Engineer: The target is the ATP synthase epsilon chain from Eubacteriales, and the binder is a 70-residue minibinder.
Target sequence: MGEISTFGLELFSSSQIFYKGRARFINLPATDGGHTFLPHHENVIIALVPGTTKIVTETGEEITAVTGSGFAEMINNRVQVFVHSAEHPGEIDINRAKEALERAEEQLRQKQSIAEYHRSKMELARAMSRLSEAGKRK
Starting binder, our first template: MTERERLLRRVNRAVLYYFRRRIVAAFRRGGSPEEIRALFDEYEFFMSPEFLEALSVEELRELAEELEAA

Predicted starting complex, target first:
Amino acid sequence: MGEISTFGLELFSSSQIFYKGRARFINLPATDGGHTFLPHHENVIIALVPGTTKIVTETGEEITAVTGSGFAEMINNRVQVFVHSAEHPGEIDINRAKEALERAEEQLRQKQSIAEYHRSKMELARAMSRLSEAGKRK
Amino acid sequence: MTERERLLRRVNRAVLYYFRRRIVAAFRRGGSPEEIRALFDEYEFFMSPEFLEALSVEELRELAEELEAA
């Protein structure tokens, strides 16, 4: 049995470290489709959308996470993933039902306010554009 | 590729780097889950199709320039 290449992997959610260890493989839901990091991947940063993340550990175990939006970076054979949320699928059955209900309710509300949302979000975007003069947004 | 498509890519990259700096810094200083979630909420807003599709070509250029300068 030969040695299998690995990379260092940390997956952070807003509230916890979901995974920390060596990995052979991670597939992430990028904006243009699934993106796979393998050992010695080029240095890169990618944007992530909500979806399914799959990790294959150094021992070959598969871990699946349902992850929110965020980003991931590969630097010097280390991958760090920063996402809004990360959950195991088993934790999700009840949460998915609740979230589907909440999304349906929110869609009903948002139908009436789409134009107002665009106006408010344009005002925020313009305020952020002004901040280059004031210098600070943290 | 159209000018709009080029500007959308530019905006997405600017948003990504702007929020990467802030989110990574918040994790490193031990920021609260509330603070970090708020940063992700803002990131999601600027990446959302609903927001970006409402912007004109000029507004996309202006936004990219401001984020890149920050």
């Amino acid at each position: 049995m030969g040695e299998i290449s690995t990379f260092g992997l940390e997956l952070f959610s807003s509230s916890q470290i979901f995974y920390k260890g060596r990995a052979r493989f991670i597939n992430l839901p990028a904006t243009d489709g699934g993106h796979t990091f393998l050992p010695h991947h080029e240095n890169v940063i990618i944007a992530l959308v909500p979806g399914t993340t799959k990790i294959v550990t150094e021992t070959g175990e598969e871990i699946t996470a349902v992850t929110g939006s965020g980003f991931a970076e590969m630097i010097n054979n280390r991958v760090q993933v920063f996402v809004h949320s990360a959950e195991h699928p088993g934790e999700i059955d009840i949460n998915r039902a609740k979230e589907a209900l909440e999304r349906a309710e929110e869609q009903l509300r948002q139908k009436q306010s789409i134009a107002e949302y665009h106006r408010s979000k344009m005002e925020l975007a313009r305020a952020m554009s002004r901040l280059s003069e004031a210098g600070k947004r943290k | 590729m159209t000018e709009r498509e080029r500007l959308l890519r530019r905006v997405n990259r600017a948003v990504l780097y702007y929020f990467r700096r802030r989110i990574v810094a918040a994790f490193r200083r031990g920021g609260s889950p509330e603070e970090i979630r708020a940063l992700f909420d803002e990131y999601e807003f600027f990446m959302s199709p609903e927001f970006l599709e409402a912007l004109s070509v000029e507004e996309l250029r202006e936004l990219a320039e401001e984020l890149e300068a920050a």
The structures discussed here are computed models, and whether each change strengthens, weakens or preserves binding is likewise a calculation, not a measurement. The first change is L16M, in the binder's helix 1. What does L16 do before the change?

Analyst: L16 sits against the target's I45 and F71, a greasy strand surface. Predicted affinity falls sharply with methionine, so the template stays as it is. M16 still reaches I45 and F71 and adds I46 and A47, so its own contacts don't explain the drop. The pose shifts, however, and elsewhere the binder's V24 loses F71 while Y43 loses its hydrogen bond to the backbone of G70. Perhaps the longer, more flexible side chain fits less well here than leucine.

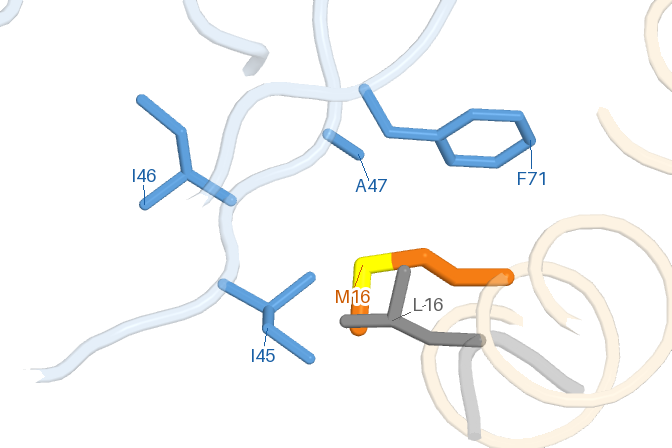
Close-up of L16M, with the old side chain in gray, the new one in orange and the target's I45, I46, A47 and F71 in blue. These views use one predicted model apiece and draw its polar contacts as dashes; the text goes by what most predictions agree on, which may be fewer bonds.

Engineer: Next come two changes together on the same template: I23V in helix 1 and F40Y in helix 2. What do the old residues touch?

Analyst: I23 rests on the target's F71. F40 covers more ground, meeting G70, F82, V83 and H84. The double mutant is predicted to bind much worse, and the template is unchanged. Its modelled placement is too uncertain for new contacts to be read. Valine is smaller than isoleucine, and tyrosine adds a polar hydroxyl to a ring in a largely nonpolar spot; either could hurt, but the pair can't tell us which does.

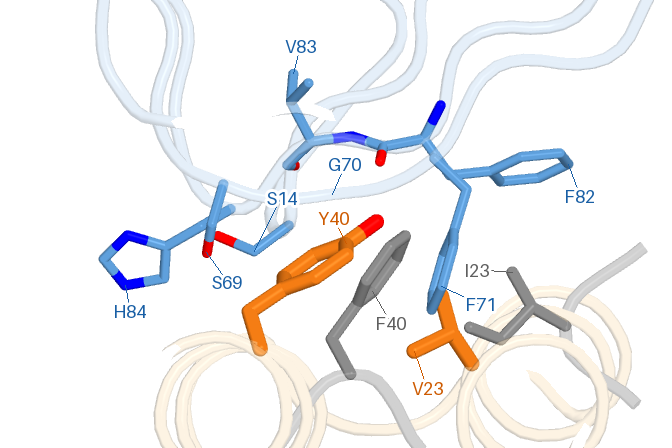
Close-up of I23V and F40Y, with the target's S14, S69, G70, F71, F82, V83 and H84 drawn.

Engineer: What about R22H, also in helix 1?

Analyst: R22 has no lasting contact with the target, and neither does H22. Predicted affinity holds about level, so the template is kept. The pose moves a little and brings new contacts elsewhere: the binder's F45 meets I114, E50 meets L108, and E59 forms a salt bridge with R119. Those gains bring no predicted benefit. The simplest inference is that a side chain facing away from the target can vary with little cost.

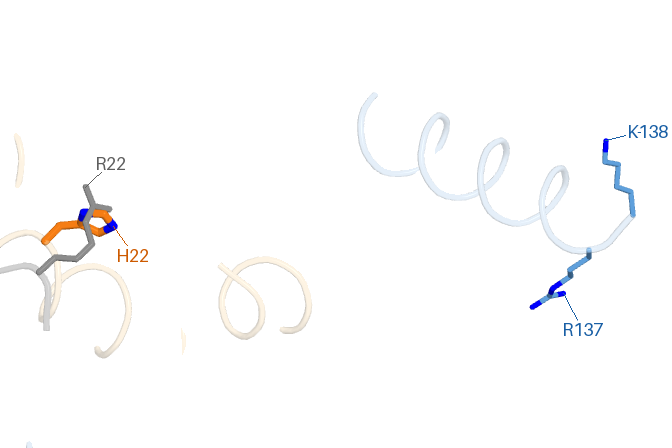
Close-up of R22H, with the target's R137 and K138 drawn.

Engineer: Two more changes in helix 1, made together: V24F and F27I. One side chain grows and the other shrinks.

Analyst: In the template, V24 touches the target's F71 and F82, while F27 lies against F12, S13 and F82. The mutant is predicted to bind far worse, and the template stands. F24 now meets E73 and F82, having left F71, and I27 keeps only F82. A likely reason is that the swap loses aromatic cover over F12 and puts a bulky ring beside a charged residue, though the two effects can't be separated.

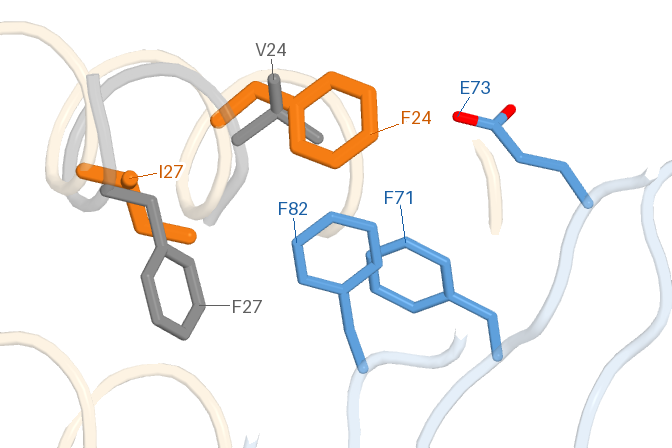
Close-up of V24F and F27I, with the old binder laid onto the new pose and the target's F71, E73 and F82 drawn.

Engineer: R20I in helix 1 comes with F51W in helix 3. Is R20 making a charged contact?

Analyst: Yes. R20 forms a salt bridge with the target's E73, and the length of its chain also lies along I45 and F71. F51 only grazes M122. Predicted affinity drops steeply, and the changes are not carried forward. I20 keeps I45 and F71 but cannot pair with E73, while W51 has no lasting contact. The lost salt bridge is a plausible cause, but F51W came along with it and may share the blame.

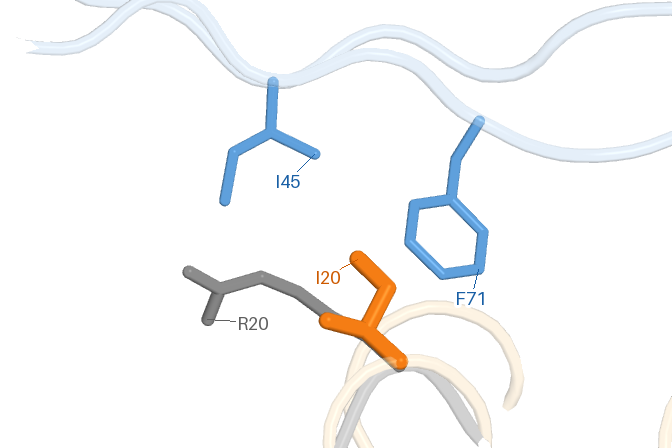
Close-up of R20I, with the old binder laid onto the new pose and the target's I45 and F71 drawn.

Engineer: Back to position 16, with L16T this time. The template still has leucine against the target's I45 and F71.

Analyst: This mutant is predicted to bind worse, a plain loss, and leucine stays. T16 touches F71 but no longer I45. The pose shifts: the binder's R28 gains a salt bridge with E73 and a hydrogen bond to Q80, but Y17 leaves I45, V24 leaves F71, and Y43 again loses its bond to the backbone of G70. Threonine is shorter and more polar than leucine, so it probably fills this greasy spot poorly.

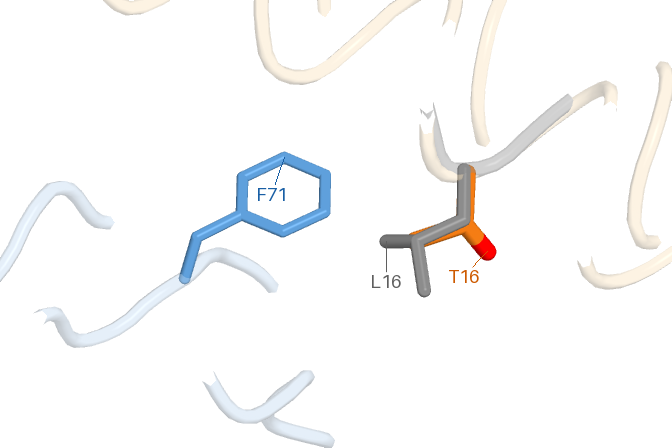
Close-up of L16T, with the old binder laid onto the new pose and the target's F71 drawn.

Engineer: Now F27H in helix 1 together with M47H in helix 2. Does histidine keep the contacts?

Analyst: Most of them. F27 starts against the target's F12, S13 and F82, and M47 only brushes the target's A47. The outcome is roughly neutral in predicted affinity, so the template doesn't change. H27 holds F12 and F82 but lets go of S13, while H47 brushes A47 as before. Histidine is also a flat aromatic ring, which may be why position 27 accepts it, at least in this pair.

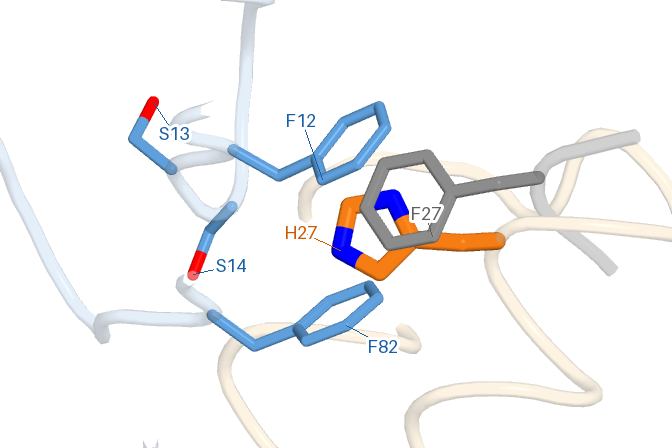
Close-up of F27H, with the target's F12, S13, S14 and F82 drawn.

Engineer: D41E and E42D swap two neighbouring acids in helix 2. The charge stays the same and only the lengths change. What do they touch?

Analyst: D41 lightly touches the target's H84, and E42 has no steady partner. The mutant is predicted to bind better, so E41 and D42 both enter the template. Yet the direct contacts look the same: E41 still just touches H84, and D42 has no steady partner in this model. The pose shifts slightly, but the contacts don't explain the gain, and neither change can be credited alone.

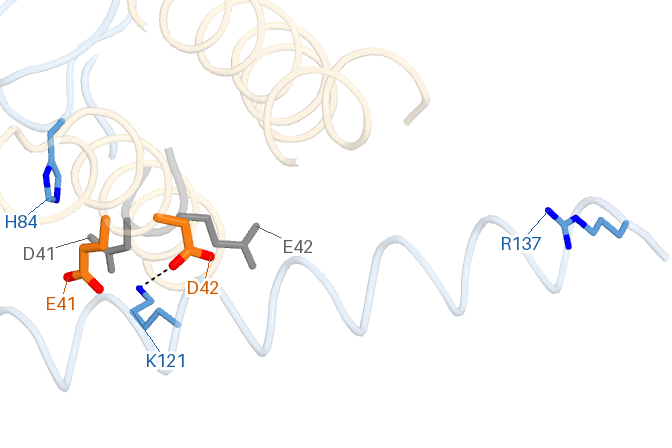
Close-up of D41E and E42D, with the target's H84, K121 and R137 drawn.

Engineer: On that new template, R37D reverses a charge in helix 2. What is R37 doing?

Analyst: Little: it skims the target's S14 and H84, both in loops. Predicted affinity rises again, and D37 joins E41 and D42 in the template. D37 forms hydrogen bonds to both S14 and H84, and the binder's F27 now reaches S14 as well. The likely reason is that a short acidic side chain suits these two polar neighbours better than a long, positively charged one.

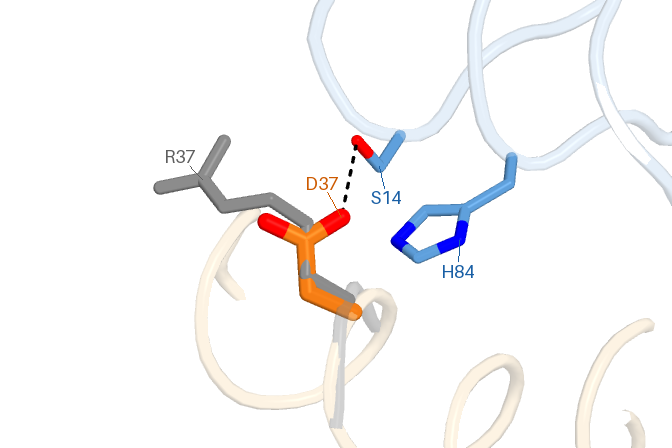
Close-up of R37D, with the target's S14 and H84 drawn.

Engineer: With D37 in place, V15I and F27Y are made together in helix 1. Could a hydroxyl on that ring help?

Analyst: F27 now covers the target's F12, S13, S14 and F82, while V15 has no steady contact. The mutant is predicted to bind worse, so neither change is kept. Y27 does gain hydrogen bonds to the backbone of S13 and S14, and it keeps F12, S13 and F82. Elsewhere, the binder's D42 loses a salt bridge with K121 and F45 loses H118. Those losses may matter, but the pair doesn't show which change is responsible.

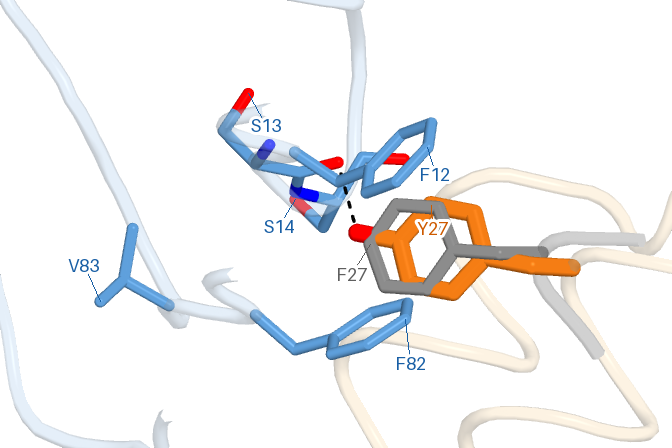
Close-up of F27Y, with the target's F12, S13, S14, F82 and V83 drawn.

Engineer: V11A trims a side chain in helix 1. Does V11 meet the target?

Analyst: Not steadily, and A11 doesn't either. Predicted affinity barely moves, and valine remains in the template. The one contact lost is the binder's F51 against M122, apparently at little cost. As with R22, the lack of direct contact probably explains the tolerance.

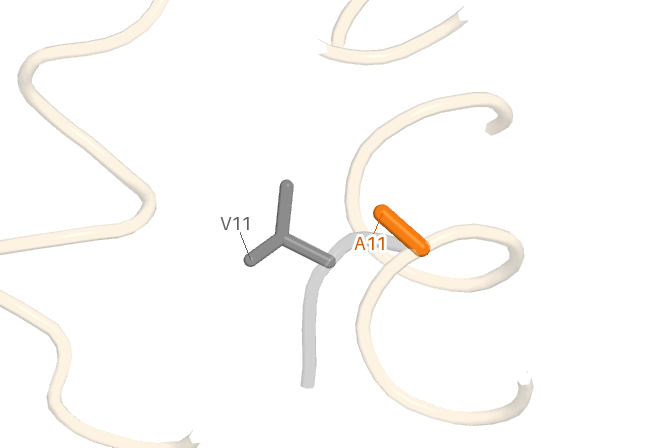
Close-up of V11A, where no target residue is close enough to be drawn.

Engineer: F27Y returns, now paired with I36L in helix 2. What does I36 contribute?

Analyst: I36 rests on the target's S14, and F27 has the same four neighbours as before. This double mutant is predicted to bind about as well as the template, which stays put. Y27 again forms hydrogen bonds to the backbone of S13 and S14, and L36 still covers S14. The binder's F45 loses H118 and F51 loses M122, while F46 gains L124. So tyrosine at 27 isn't necessarily harmful, and its extra hydrogen bonds bring no visible gain.

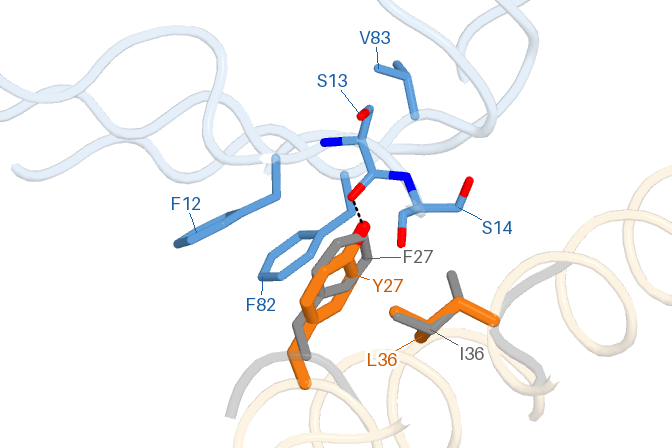
Close-up of F27Y and I36L, with the target's F12, S13, S14, F82 and V83 drawn.

Engineer: Y43D replaces a ring in helix 2 with an acid. What would be given up?

Analyst: Y43 lies against the target's G70 and its side chain hydrogen-bonds to the backbone there. Predicted affinity falls heavily, and tyrosine is kept. D43 finds no steady partner. As the pose shifts, the binder's V24 loses F71, F40 loses F82 and D42 loses K121. Aspartate is too small to replace the ring's cover, which probably leaves this loop poorly held.

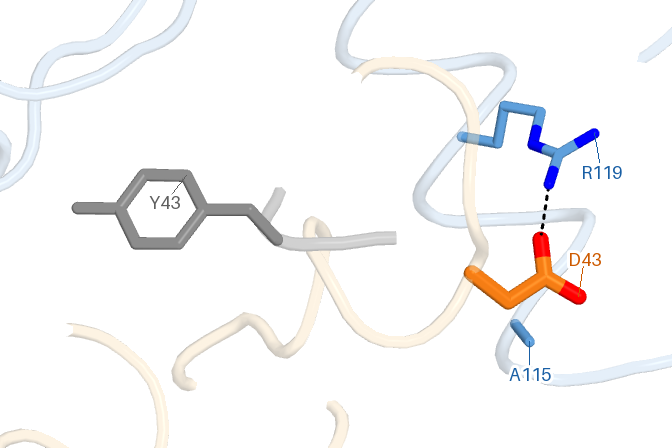
Close-up of Y43D, with the old binder laid onto the new pose and the target's A115 and R119 drawn.

Engineer: Then I36L by itself, with I36 still resting on the target's S14?

Analyst: There is no real change in predicted affinity, and isoleucine stays. L36 also rests on S14. The binder's F40 gains S14 while F27 loses it. The two side chains are similar in size and equally greasy, so they are probably interchangeable here.

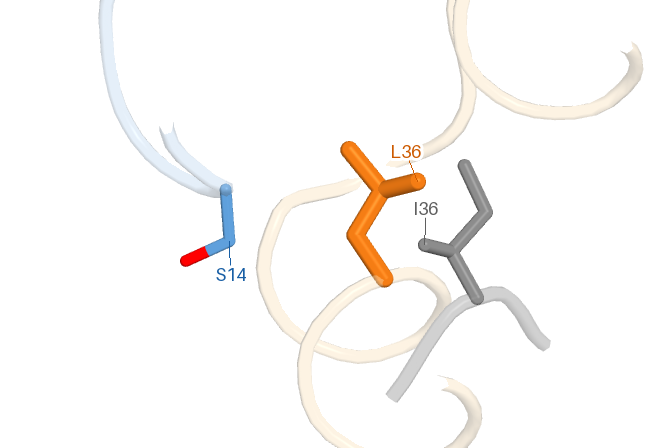
Close-up of I36L, with the target's S14 drawn.

Engineer: F40T in helix 2 is joined by L63Q in helix 4. How much does F40 hold?

Analyst: F40 spans the target's G70, F82, V83 and H84, whereas L63 has no steady contact. The mutant is predicted to bind far worse, so the template is retained. T40 keeps only H84, and Q63 touches nothing steadily. The binder's F45 also loses K121, and F51 loses M122. Losing a large ring from a mostly nonpolar pocket is the likelier cause, though L63Q can't be ruled out.

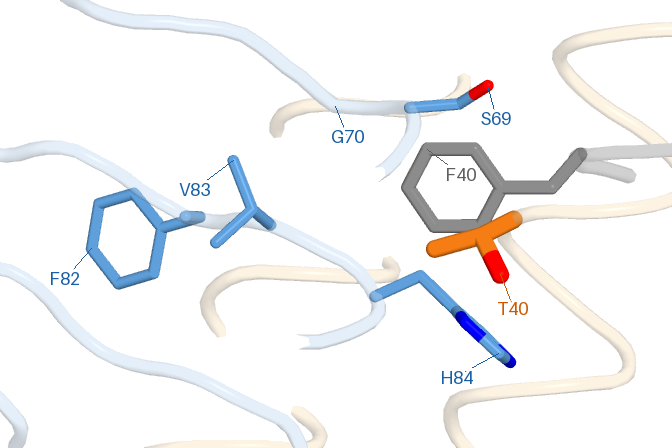
Close-up of F40T, with the target's S69, G70, F82, V83 and H84 drawn.

Engineer: E59V removes a charge from helix 4. Is that charge in use?

Analyst: In the template, E59 forms a salt bridge with the target's R119. Even so, predicted affinity stays about where it was, and E59 is kept. V59 has no steady contact, and the binder's F45 loses H118. This salt bridge seems to add little, perhaps because charged pairs at an exposed edge are partly offset by water.

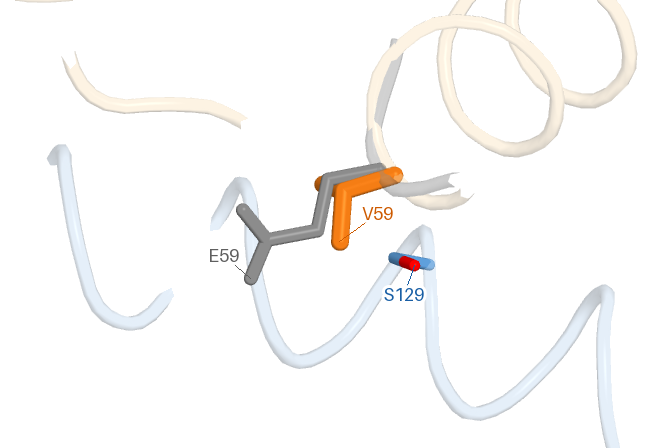
Close-up of E59V, with the old binder laid onto the new pose and the target's S129 drawn.

Engineer: N12R adds a positive charge to helix 1. Does it find a partner?

Analyst: No. Neither N12 nor R12 meets the target steadily, and the mutant is predicted to bind about equally well. Asparagine stays. The pose shifts, costing the binder D42's salt bridge with K121, F45's contact with K121 and F51's with M122. Those contacts with the target's helix therefore look adjustable, at least in the model.

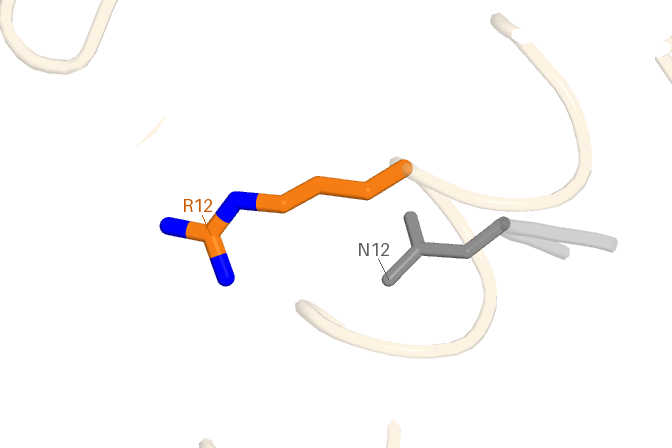
Close-up of N12R, where no target residue is close enough to be drawn.

Engineer: And F45Y, in helix 2?

Analyst: F45 leans on the target's Y117, H118 and K121. Swapping in tyrosine leaves predicted affinity essentially unchanged, so phenylalanine remains. Y45 moves to E123 instead, and D42 loses K121. Tyrosine keeps the ring and adds a polar group, which may let it settle beside a charged residue without net loss.

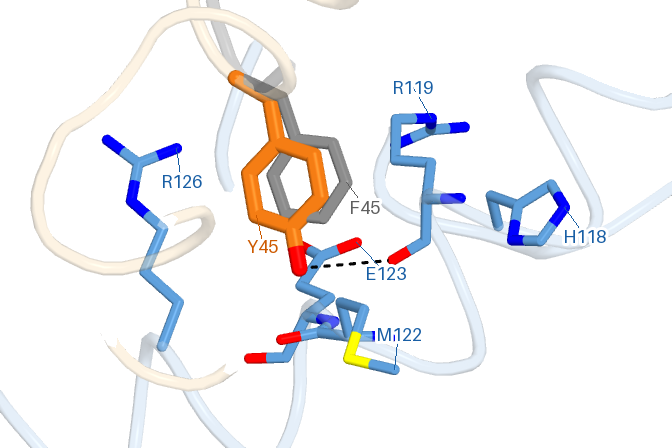
Close-up of F45Y, with the old binder laid onto the new pose and the target's H118, R119, M122, E123 and R126 drawn.

Engineer: Which design is the overall best, then?

Analyst: The template carrying D41E, E42D and R37D. It is predicted to bind far better than the starting design.
Final binder sequence: MTERERLLRRVNRAVLYYFRRRIVAAFRRGGSPEEIDALFEDYEFFMSPEFLEALSVEELRELAEELEAA

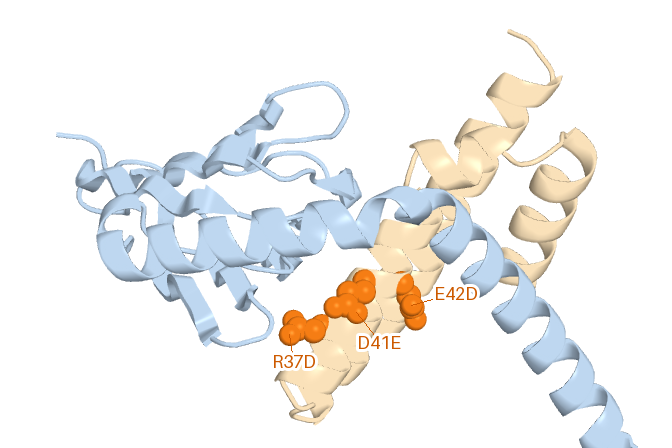
The whole final complex, with the target in pale blue, the binder in pale orange and the side chains that differ from the start as orange spheres.

Engineer: What does this target want from a binder?

Analyst: The predictions favor a greasy helix 1 laid across the target's strands. L16 is the clearest case: it covers I45, A47 and F71 in the final model, and both methionine and threonine cost affinity. I23 and V24 add cover on F71, but they were changed only in pairs, so their individual weight is uncertain. F27 suits an aromatic side chain over F12 and F82. Histidine and tyrosine can each be tolerated there, while isoleucine appeared only in a failing pair.

Engineer: And the polar and loop contacts?

Analyst: Keep R20, which combines packing on I45 and F71 with a salt bridge to E73; replacing it looks risky, though that test also changed F51. Around the loops, a large aromatic at 40 and tyrosine at 43 are favored. Y43D alone is very costly, while both changes at 40 came with partners. Position 36 accepts isoleucine or leucine over S14. At 37, a short acid facing S14 and H84 is favored over arginine. The acids at 41 and 42 help as a pair, for reasons the contacts don't reveal.

Engineer: Where is there freedom, and what should be avoided?

Analyst: On the target's helix, F45 can become tyrosine and E59 can lose its charge with little predicted effect. Positions 11, 12 and 22, which lack steady contacts, also tolerate the changes tried. Avoid shrinking or adding polarity to the side chains over I45 and F71, and avoid giving up the ring at 43. Nor should a new contact be taken as a gain in itself: several mutants make extra ones and are still predicted to bind no better, or worse.